User: The target is the transcription regulator PadR N-terminal domain-containing protein from Thermoproteaceae.

Target sequence: MRAYQRFKRCIGQGNLWLYVVSILNRRGPLHGYAIIQELRRLGFNVSSVYGYVLLKRMVADGVLVEVEEGGKKLYAPSERAVENFKKALEELQTLLRQLS

Starting binder: ESRKQRQINALVDYHMLALGPRMAGSKAARRRARRLVERAFRESRSASDAIDVAVDIGLDAAARIDNEEGLREGEKLAKRLKA

Co-folded model of the target and the binder:
């Protein structure tokens, strides 16, 4: 059913920033390879190239910031992304109550 | 050779450096690196973004094996190719 597939995309592949911010909140700053591995472990279809393009876009969009540690590039969520992530979780919890 | 092709070739050479000496002669690894770099150009909004994506892939590969030369050379290459 197309409606259900749109829903699945909205809560998953279409909003991967939620999962990236969640991963980084739990584990601290990570390099791109580690983030992509975590997304794959969650079941998302993320190729290496697409994953790095996505991370680059998230930096450009203000979701992630790049942090340097010992010559290695790491990613961390921006303060705004952490705030919006918390708000998104509250909204999802509200929606679950409204729909049940 | 076009400027884009020279950029792609330089990025592939860098990626092989980033993978380390164990992979230096691997034709399969070089073919994979070329496909990754070419895909970065297809999927990115600009050549500058494609270069950054391709270099970031190499930097992460170098970091996984503590390849200090790969880390230093990746940052230099991004600046040079975008100049």
């Amino acid at each position: 059913m197309r409606a259900y597939q749109r829903f699945k995309r909205c809560i998953g592949q279409g909003n991967l920033w939620l999962y990236v911010v969640s991963i980084l909140n739990r584990r601290g700053p990570l390099h791109g390879y580690a983030i992509i591995q975590e997304l794959r472990r969650l079941g998302f279809n993320v190729s290496s190239v697409y994953g790095y393009v996505l991370l680059k876009r998230m930096v450009a969009d203000g979701v992630l910031v790049e942090v340097e540690e010992g010559g290695k590039k790491l990613y961390a969520p921006s303060e705004r992304a952490v705030e919006n992530f918390k708000k998104a979780l509250e909204e999802l919890q509200t929606l679950l109550r409204q729909l049940s | 050779e076009s400027r884009k092709q020279r950029q792609i070739n330089a990025l592939v050479d860098y990626h092989m450096l980033a993978l380390g000496p164990r992979m230096a002669g691997s034709k399969a690894a070089r073919r994979r690196a070329r496909r990754l770099v070419e895909r970065a150009f297809r999927e990115s909004r600009s050549a500058s973004d494609a270069i950054d994506v391709a270099v970031d892939i190499g930097l992460d590969a170098a970091a996984r094996i503590d390849n200090e030369e790969g880390l230093r050379e990746g940052e230099k290459l991004a600046k040079r190719l975008k100049a």

Advisor: All structures and binding effects discussed here are computed predictions rather than laboratory measurements.

User: In the first trial, is the binder's D52Y/L71N variant expected to keep, gain or lose binding?

Advisor: It is expected to lose binding. Binder D52, on helix 3, forms a salt bridge with target K56, while binder L71, on helix 4, has no stable target contact. Tyrosine removes the charge and asparagine may disturb the fold, but the variant has no reliable docked model, and neither edit can be blamed alone.

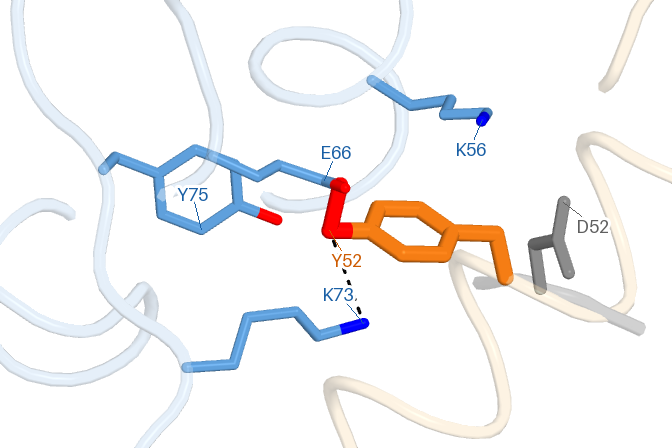
D52Y with target K56, E66, K73 and Y75, showing the old side chain in gray, the new one in orange and target residues in blue. These views use one predicted model apiece and draw its polar contacts as dashes; the discussion ignores those that don't recur across predictions.

User: How would R6K change engagement with the target?

Advisor: Predicted engagement is about the same, so the edit is not kept. Neither side chain makes lasting target contact from this spot on helix 1.

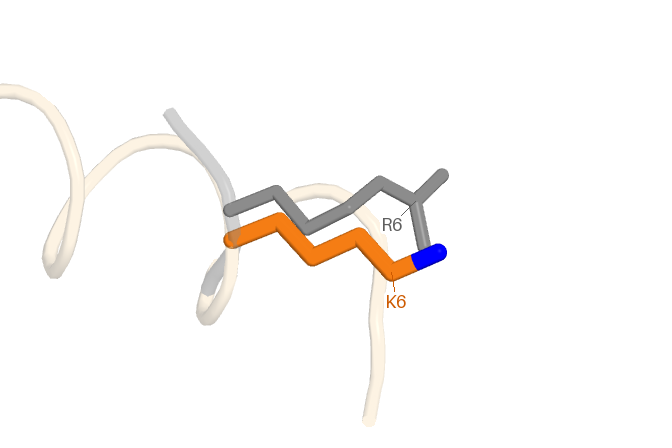
R6K, with no target residue near enough to be drawn.

User: Is binding preserved in the D56Y variant?

Advisor: No, it is predicted to fall. Binder D56, on helix 3, lies against target Y52 and pairs with target K73, though it also sits near the target's acidic E66. With tyrosine, the binder cannot be placed confidently, perhaps because the ring crowds this site.

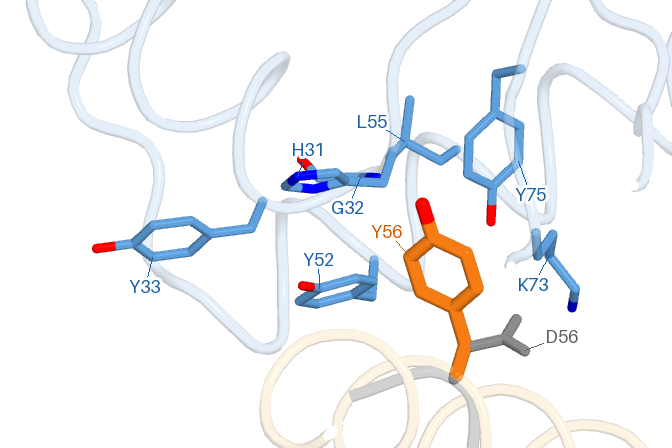
D56Y laid onto the earlier design's pose, with target residues including Y52, K73 and Y75.

User: How does R39E change affinity?

Advisor: It raises predicted affinity, and this variant becomes the parent sequence. On helix 2, both side chains rest against target V49, but glutamate adds a hydrogen bond to S47 in a target loop. An acid may also better suit a target face rich in lysine and arginine.

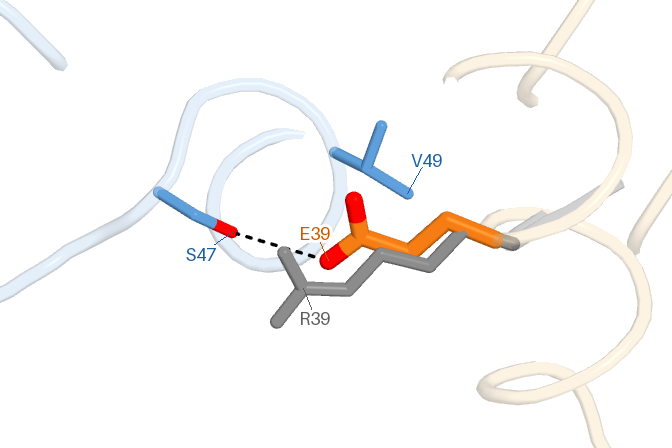
R39E with target S47 and V49.

User: Comment on whether D49E favours or disfavours binding.

Advisor: It favours binding in the model and is carried forward. Binder D49, on helix 3, pairs with target K56, whereas the longer glutamate reaches target R57. Its neighbours adjust: binder E43 gains a backbone hydrogen bond to that arginine, binder R45 settles against it, and binder D56 replaces D52 as a salt-bridge partner of target K56. The extra reach seems to let the binder engage both basic residues.

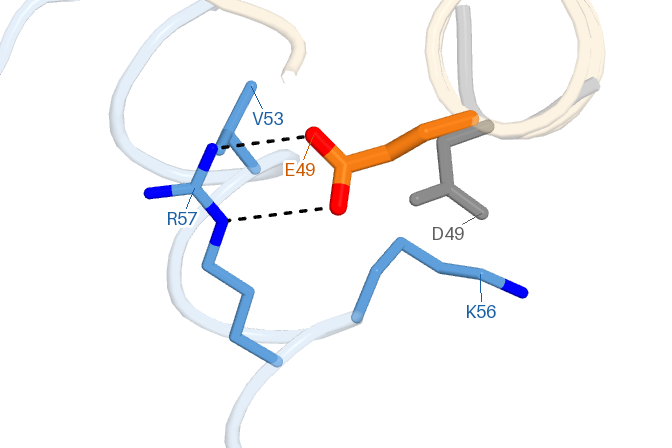
D49E with target V53, K56 and R57.

User: Should D56N keep, gain or lose binding?

Advisor: It is predicted to lose binding. Binder D56 forms salt bridges with target K56 and K73, while asparagine offers only a hydrogen bond to K73. Binder D52 recovers its pairing with target K56, and the like charge near target E66 is gone, but these apparently do not compensate.

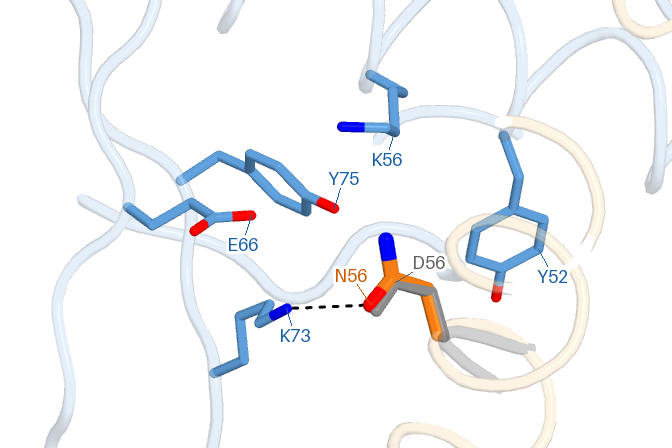
D56N with target Y52, K56, E66, K73 and Y75.

User: How would R45W alter engagement?

Advisor: It weakens modelled engagement. Binder R45, in the loop between helices 2 and 3, leans on target R57 despite their shared charge. Tryptophan keeps the contact and removes the repulsion, so the contacts do not explain the loss.

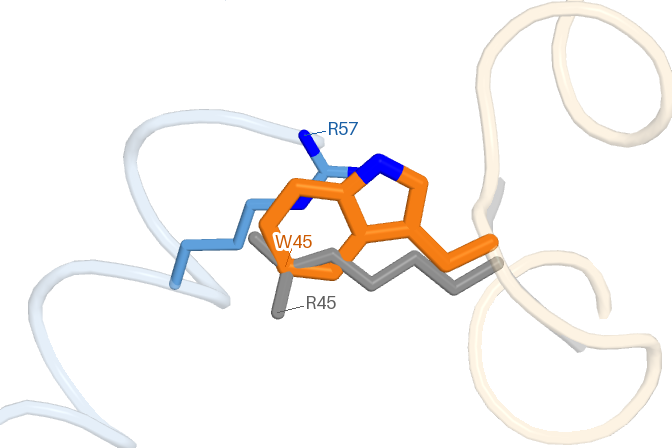
R45W with target R57.

User: Does D52Q/A63V preserve binding?

Advisor: No, predicted binding drops sharply. Binder D52 only grazes target K56 in the parent sequence, and glutamine sits against it. At binder position 63, alanine and valine both touch K72 on a target strand, but the variant loses the salt bridge from binder D66 to that lysine. That loss and the removed negative charge may both matter, though the edits are not tested separately.

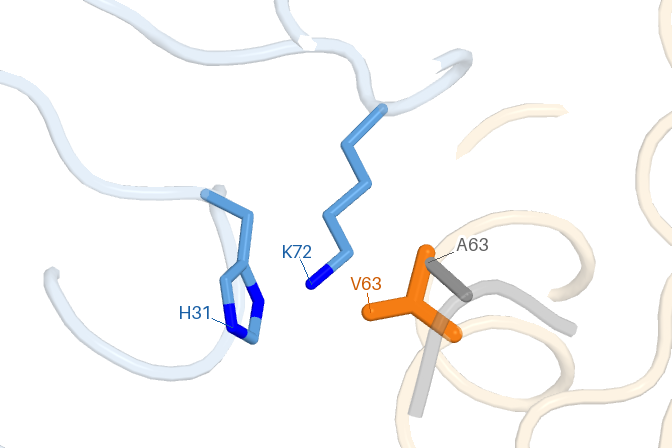
A63V with target H31 and K72.

User: What does E43L do to affinity?

Advisor: It is predicted to raise it, and L43 joins the parent sequence. Binder E43, on helix 2, contributes only a backbone hydrogen bond to target R57. Leucine retains that bond and adds packing against target V49 and Y50, probably covering a hydrophobic patch that glutamate leaves unused.

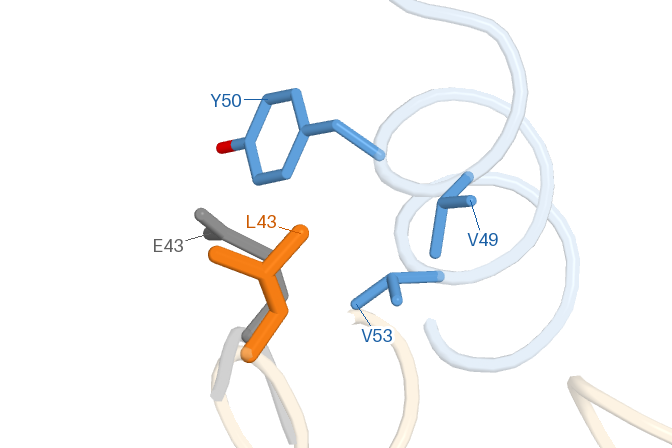
E43L with target V49, Y50 and V53.

User: Does L43K favour or disfavour binding?

Advisor: It disfavours binding in the prediction. Lysine keeps the backbone bond to target R57 and the contact with target Y50, and adds a hydrogen bond to target S47, but loses target V49. Nonpolar contact with that valine appears to be worth more than the new polar bond.

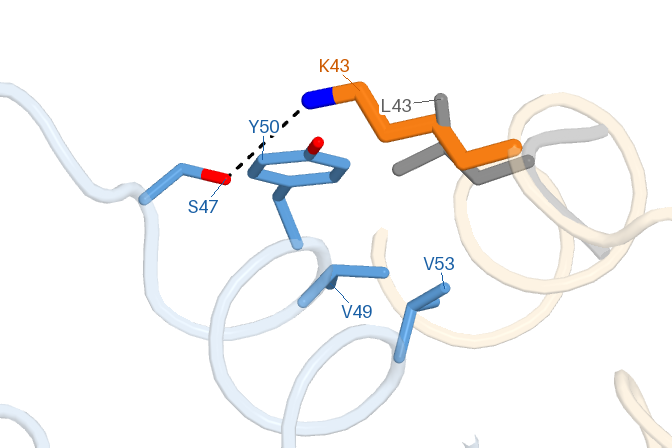
L43K with target S47, V49, Y50 and V53.

User: Is I57Y expected to keep, gain or lose binding?

Advisor: A loss is expected. Binder I57, on helix 3, fits against target V49 and Y52. Tyrosine still meets target Y52 but trades V49 for S48, again suggesting that covering the valine matters.

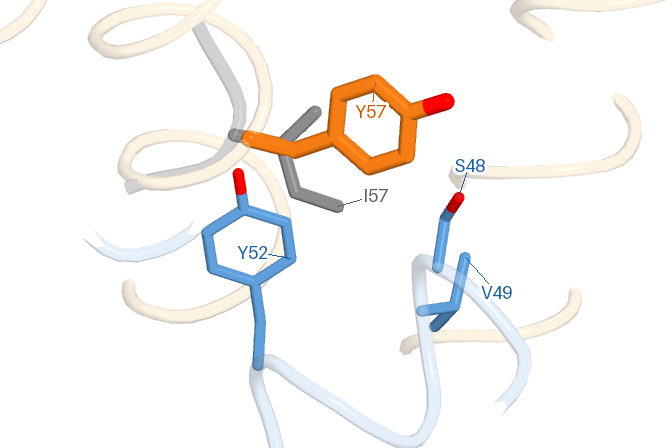
I57Y with target S48, V49 and Y52.

User: How would V53Y in the binder change engagement?

Advisor: It greatly weakens predicted engagement. Binder V53, on helix 3, nestles against Y52 and V53 of a target helix. The variant has no dependable bound arrangement, plausibly because this central space is too tight for a ring.

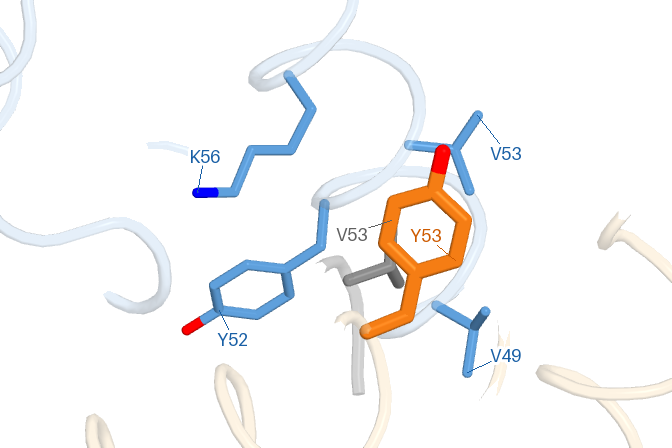
Binder V53Y with target V49, Y52, V53 and K56.

User: Is binding preserved with V53I/R64E?

Advisor: No, computed binding is reduced. Isoleucine keeps the contacts with target Y52 and V53 and adds K56. Further along helix 3, binder R64 lies against target Y33, whereas glutamate leaves that ring and only brushes target H31. The lost packing could be responsible, but so could the extra bulk of isoleucine.

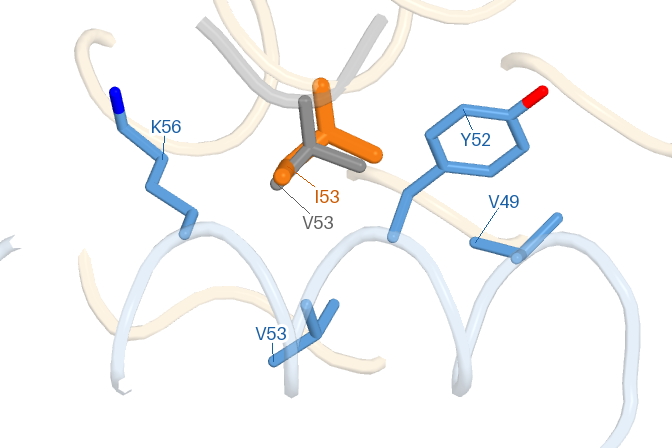
Binder V53I with target V49, Y52, V53 and K56.

User: How does E39Q affect affinity?

Advisor: Predicted affinity is essentially unchanged, and binder E39 stays. Both side chains touch target V49, and the earlier hydrogen bond to target S47 is absent even in the current parent sequence. A negative charge seems unnecessary here.

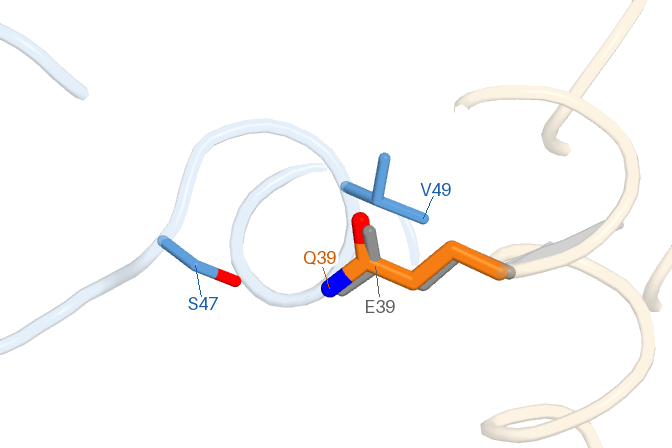
E39Q with target S47 and V49.

User: Comment on whether E39D favours or disfavours binding.

Advisor: It does neither in the model, so the parent sequence stands. The shorter aspartate still reaches target V49. Since glutamate, glutamine and aspartate fare alike, the benefit of R39E may come mostly from removing arginine.

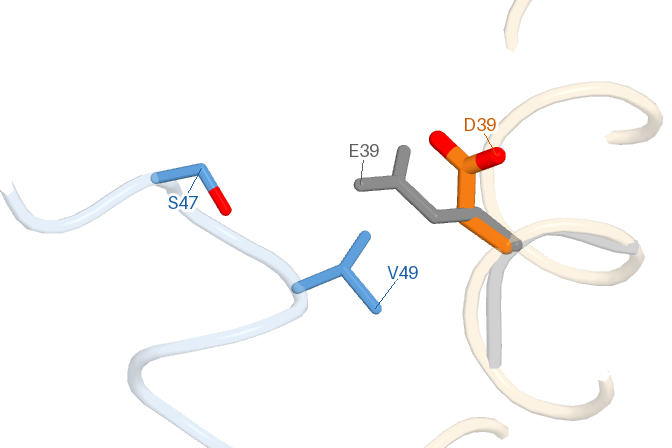
E39D with target S47 and V49.

User: Would E49Q keep, gain or lose binding?

Advisor: It is predicted to lose a great deal. Binder E49 lies along target R57 and forms a salt bridge with it, while glutamine holds no persistent contact. Binder D52 also leaves target K56, although binder D56 and D60 gain packing with target Y52 and Y33, respectively. Glutamine is about the size of glutamate, so charge is probably what counts.

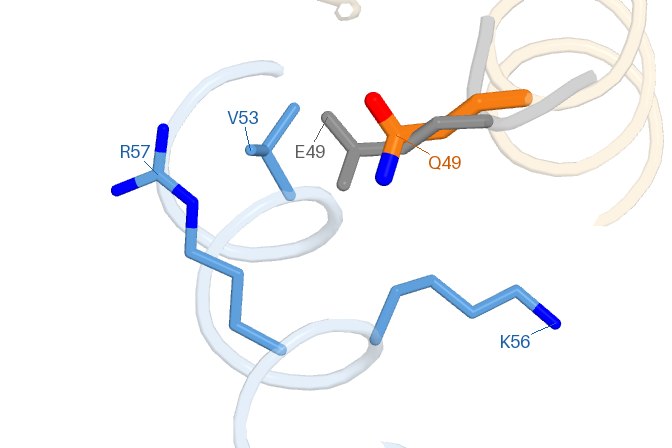
E49Q with target V53, K56 and R57.

User: What would E49P do to engagement?

Advisor: It weakens modelled engagement severely. Proline gives up the salt bridge to target R57, which also loses its backbone hydrogen bond with binder L43 and its contact with binder R45. Besides lacking a charge, proline may distort the nearby backbone.

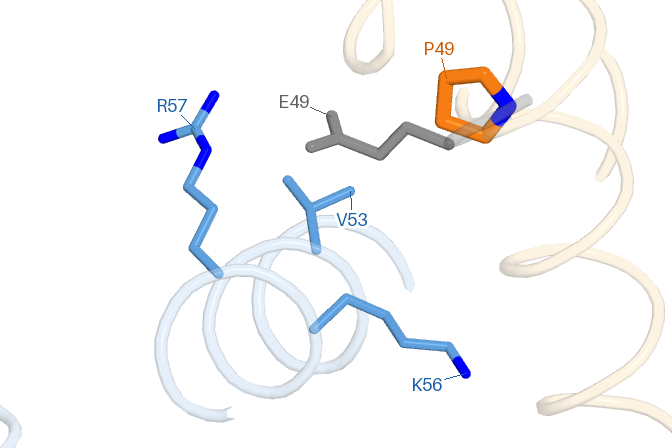
E49P with target V53, K56 and R57.

User: Does the binder's V53F variant preserve binding?

Advisor: No, predicted binding is far lower. Valine fits against target Y52 and V53, but phenylalanine yields no trustworthy complex. Its resemblance to the tyrosine result points to ring bulk, rather than the hydroxyl, as the likely problem.

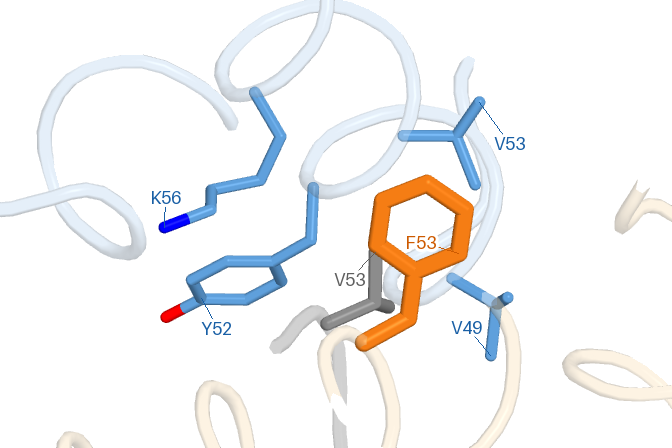
Binder V53F with target V49, Y52, V53 and K56.

User: How does D56N/I57M change affinity?

Advisor: It raises predicted affinity, and both edits are kept. Asparagine exchanges salt bridges with target K56 and K73 and a hydrogen bond to target Y75 for a hydrogen bond to K73, while removing the like charge near target E66. Methionine, like isoleucine, contacts target V49 and Y52. Elsewhere, target K56 gains a salt bridge from binder D52 and packing from binder V53, and binder D60 settles against target Y33.

D56N alone is unfavourable in an earlier parent sequence, so flexible methionine may allow a better fit. However, I57M is never tested alone, and the gain belongs to the pair.

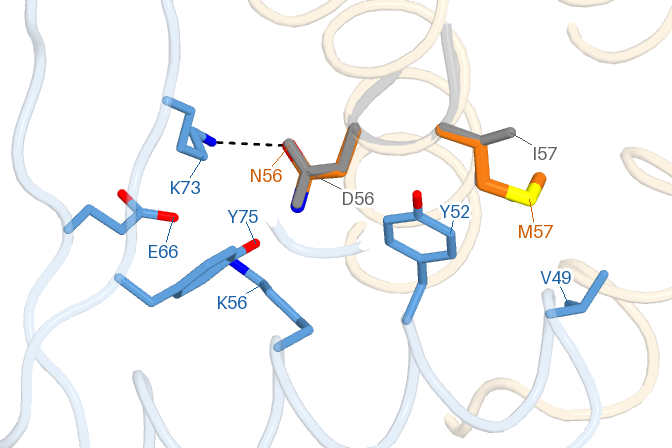
D56N/I57M with target V49, Y52, K56, E66, K73 and Y75.

User: Which design ranks best overall?

Advisor: The R39E/E43L/D49E/D56N/I57M variant, which is predicted to bind far better than the starting binder.

Its sequence: ESRKQRQINALVDYHMLALGPRMAGSKAARRRARRLVEEAFRLSRSASEAIDVAVNMGLDAAARIDNEEGLREGEKLAKRLKA

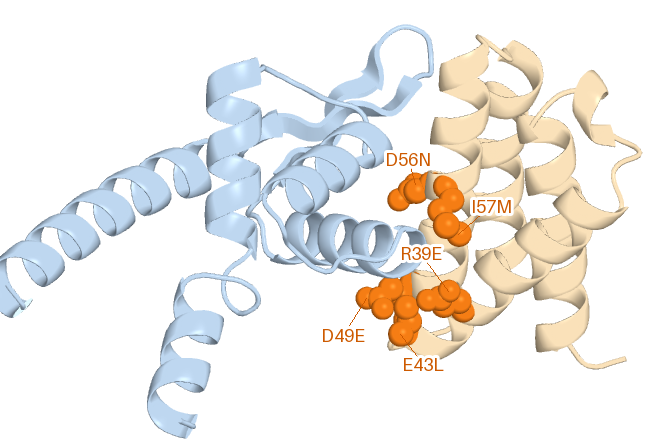
The whole final complex, with the target in pale blue, the binder in pale orange and side chains that differ from the start as orange spheres.

User: What does this target want from a binder?

Advisor: The predictions favour nonpolar, non-aromatic side chains over the target's helical patch of V49, Y50, Y52 and V53. The binder supplies leucines at 36 and 43, a compact valine at 53, and methionine at 57 alongside asparagine at 56.

Around that patch, they favour acids facing basic residues, most clearly binder E49, which has both the length and the charge to pair with target R57. Binder D52 and D66 pair with target K56 and K72, respectively. Binder D60, never varied, hydrogen-bonds to target Y52 and the backbone of target G32 and Y33, while binder R64 rests on the Y33 ring. Binder position 39 accepts glutamate, aspartate or glutamine.

In the binder, the predictions argue most strongly against aromatic rings at 53 and against glutamine or proline at 49. They also disfavour tyrosine at 56 or 57, tryptophan at 45, arginine at 39 and charged side chains at 43.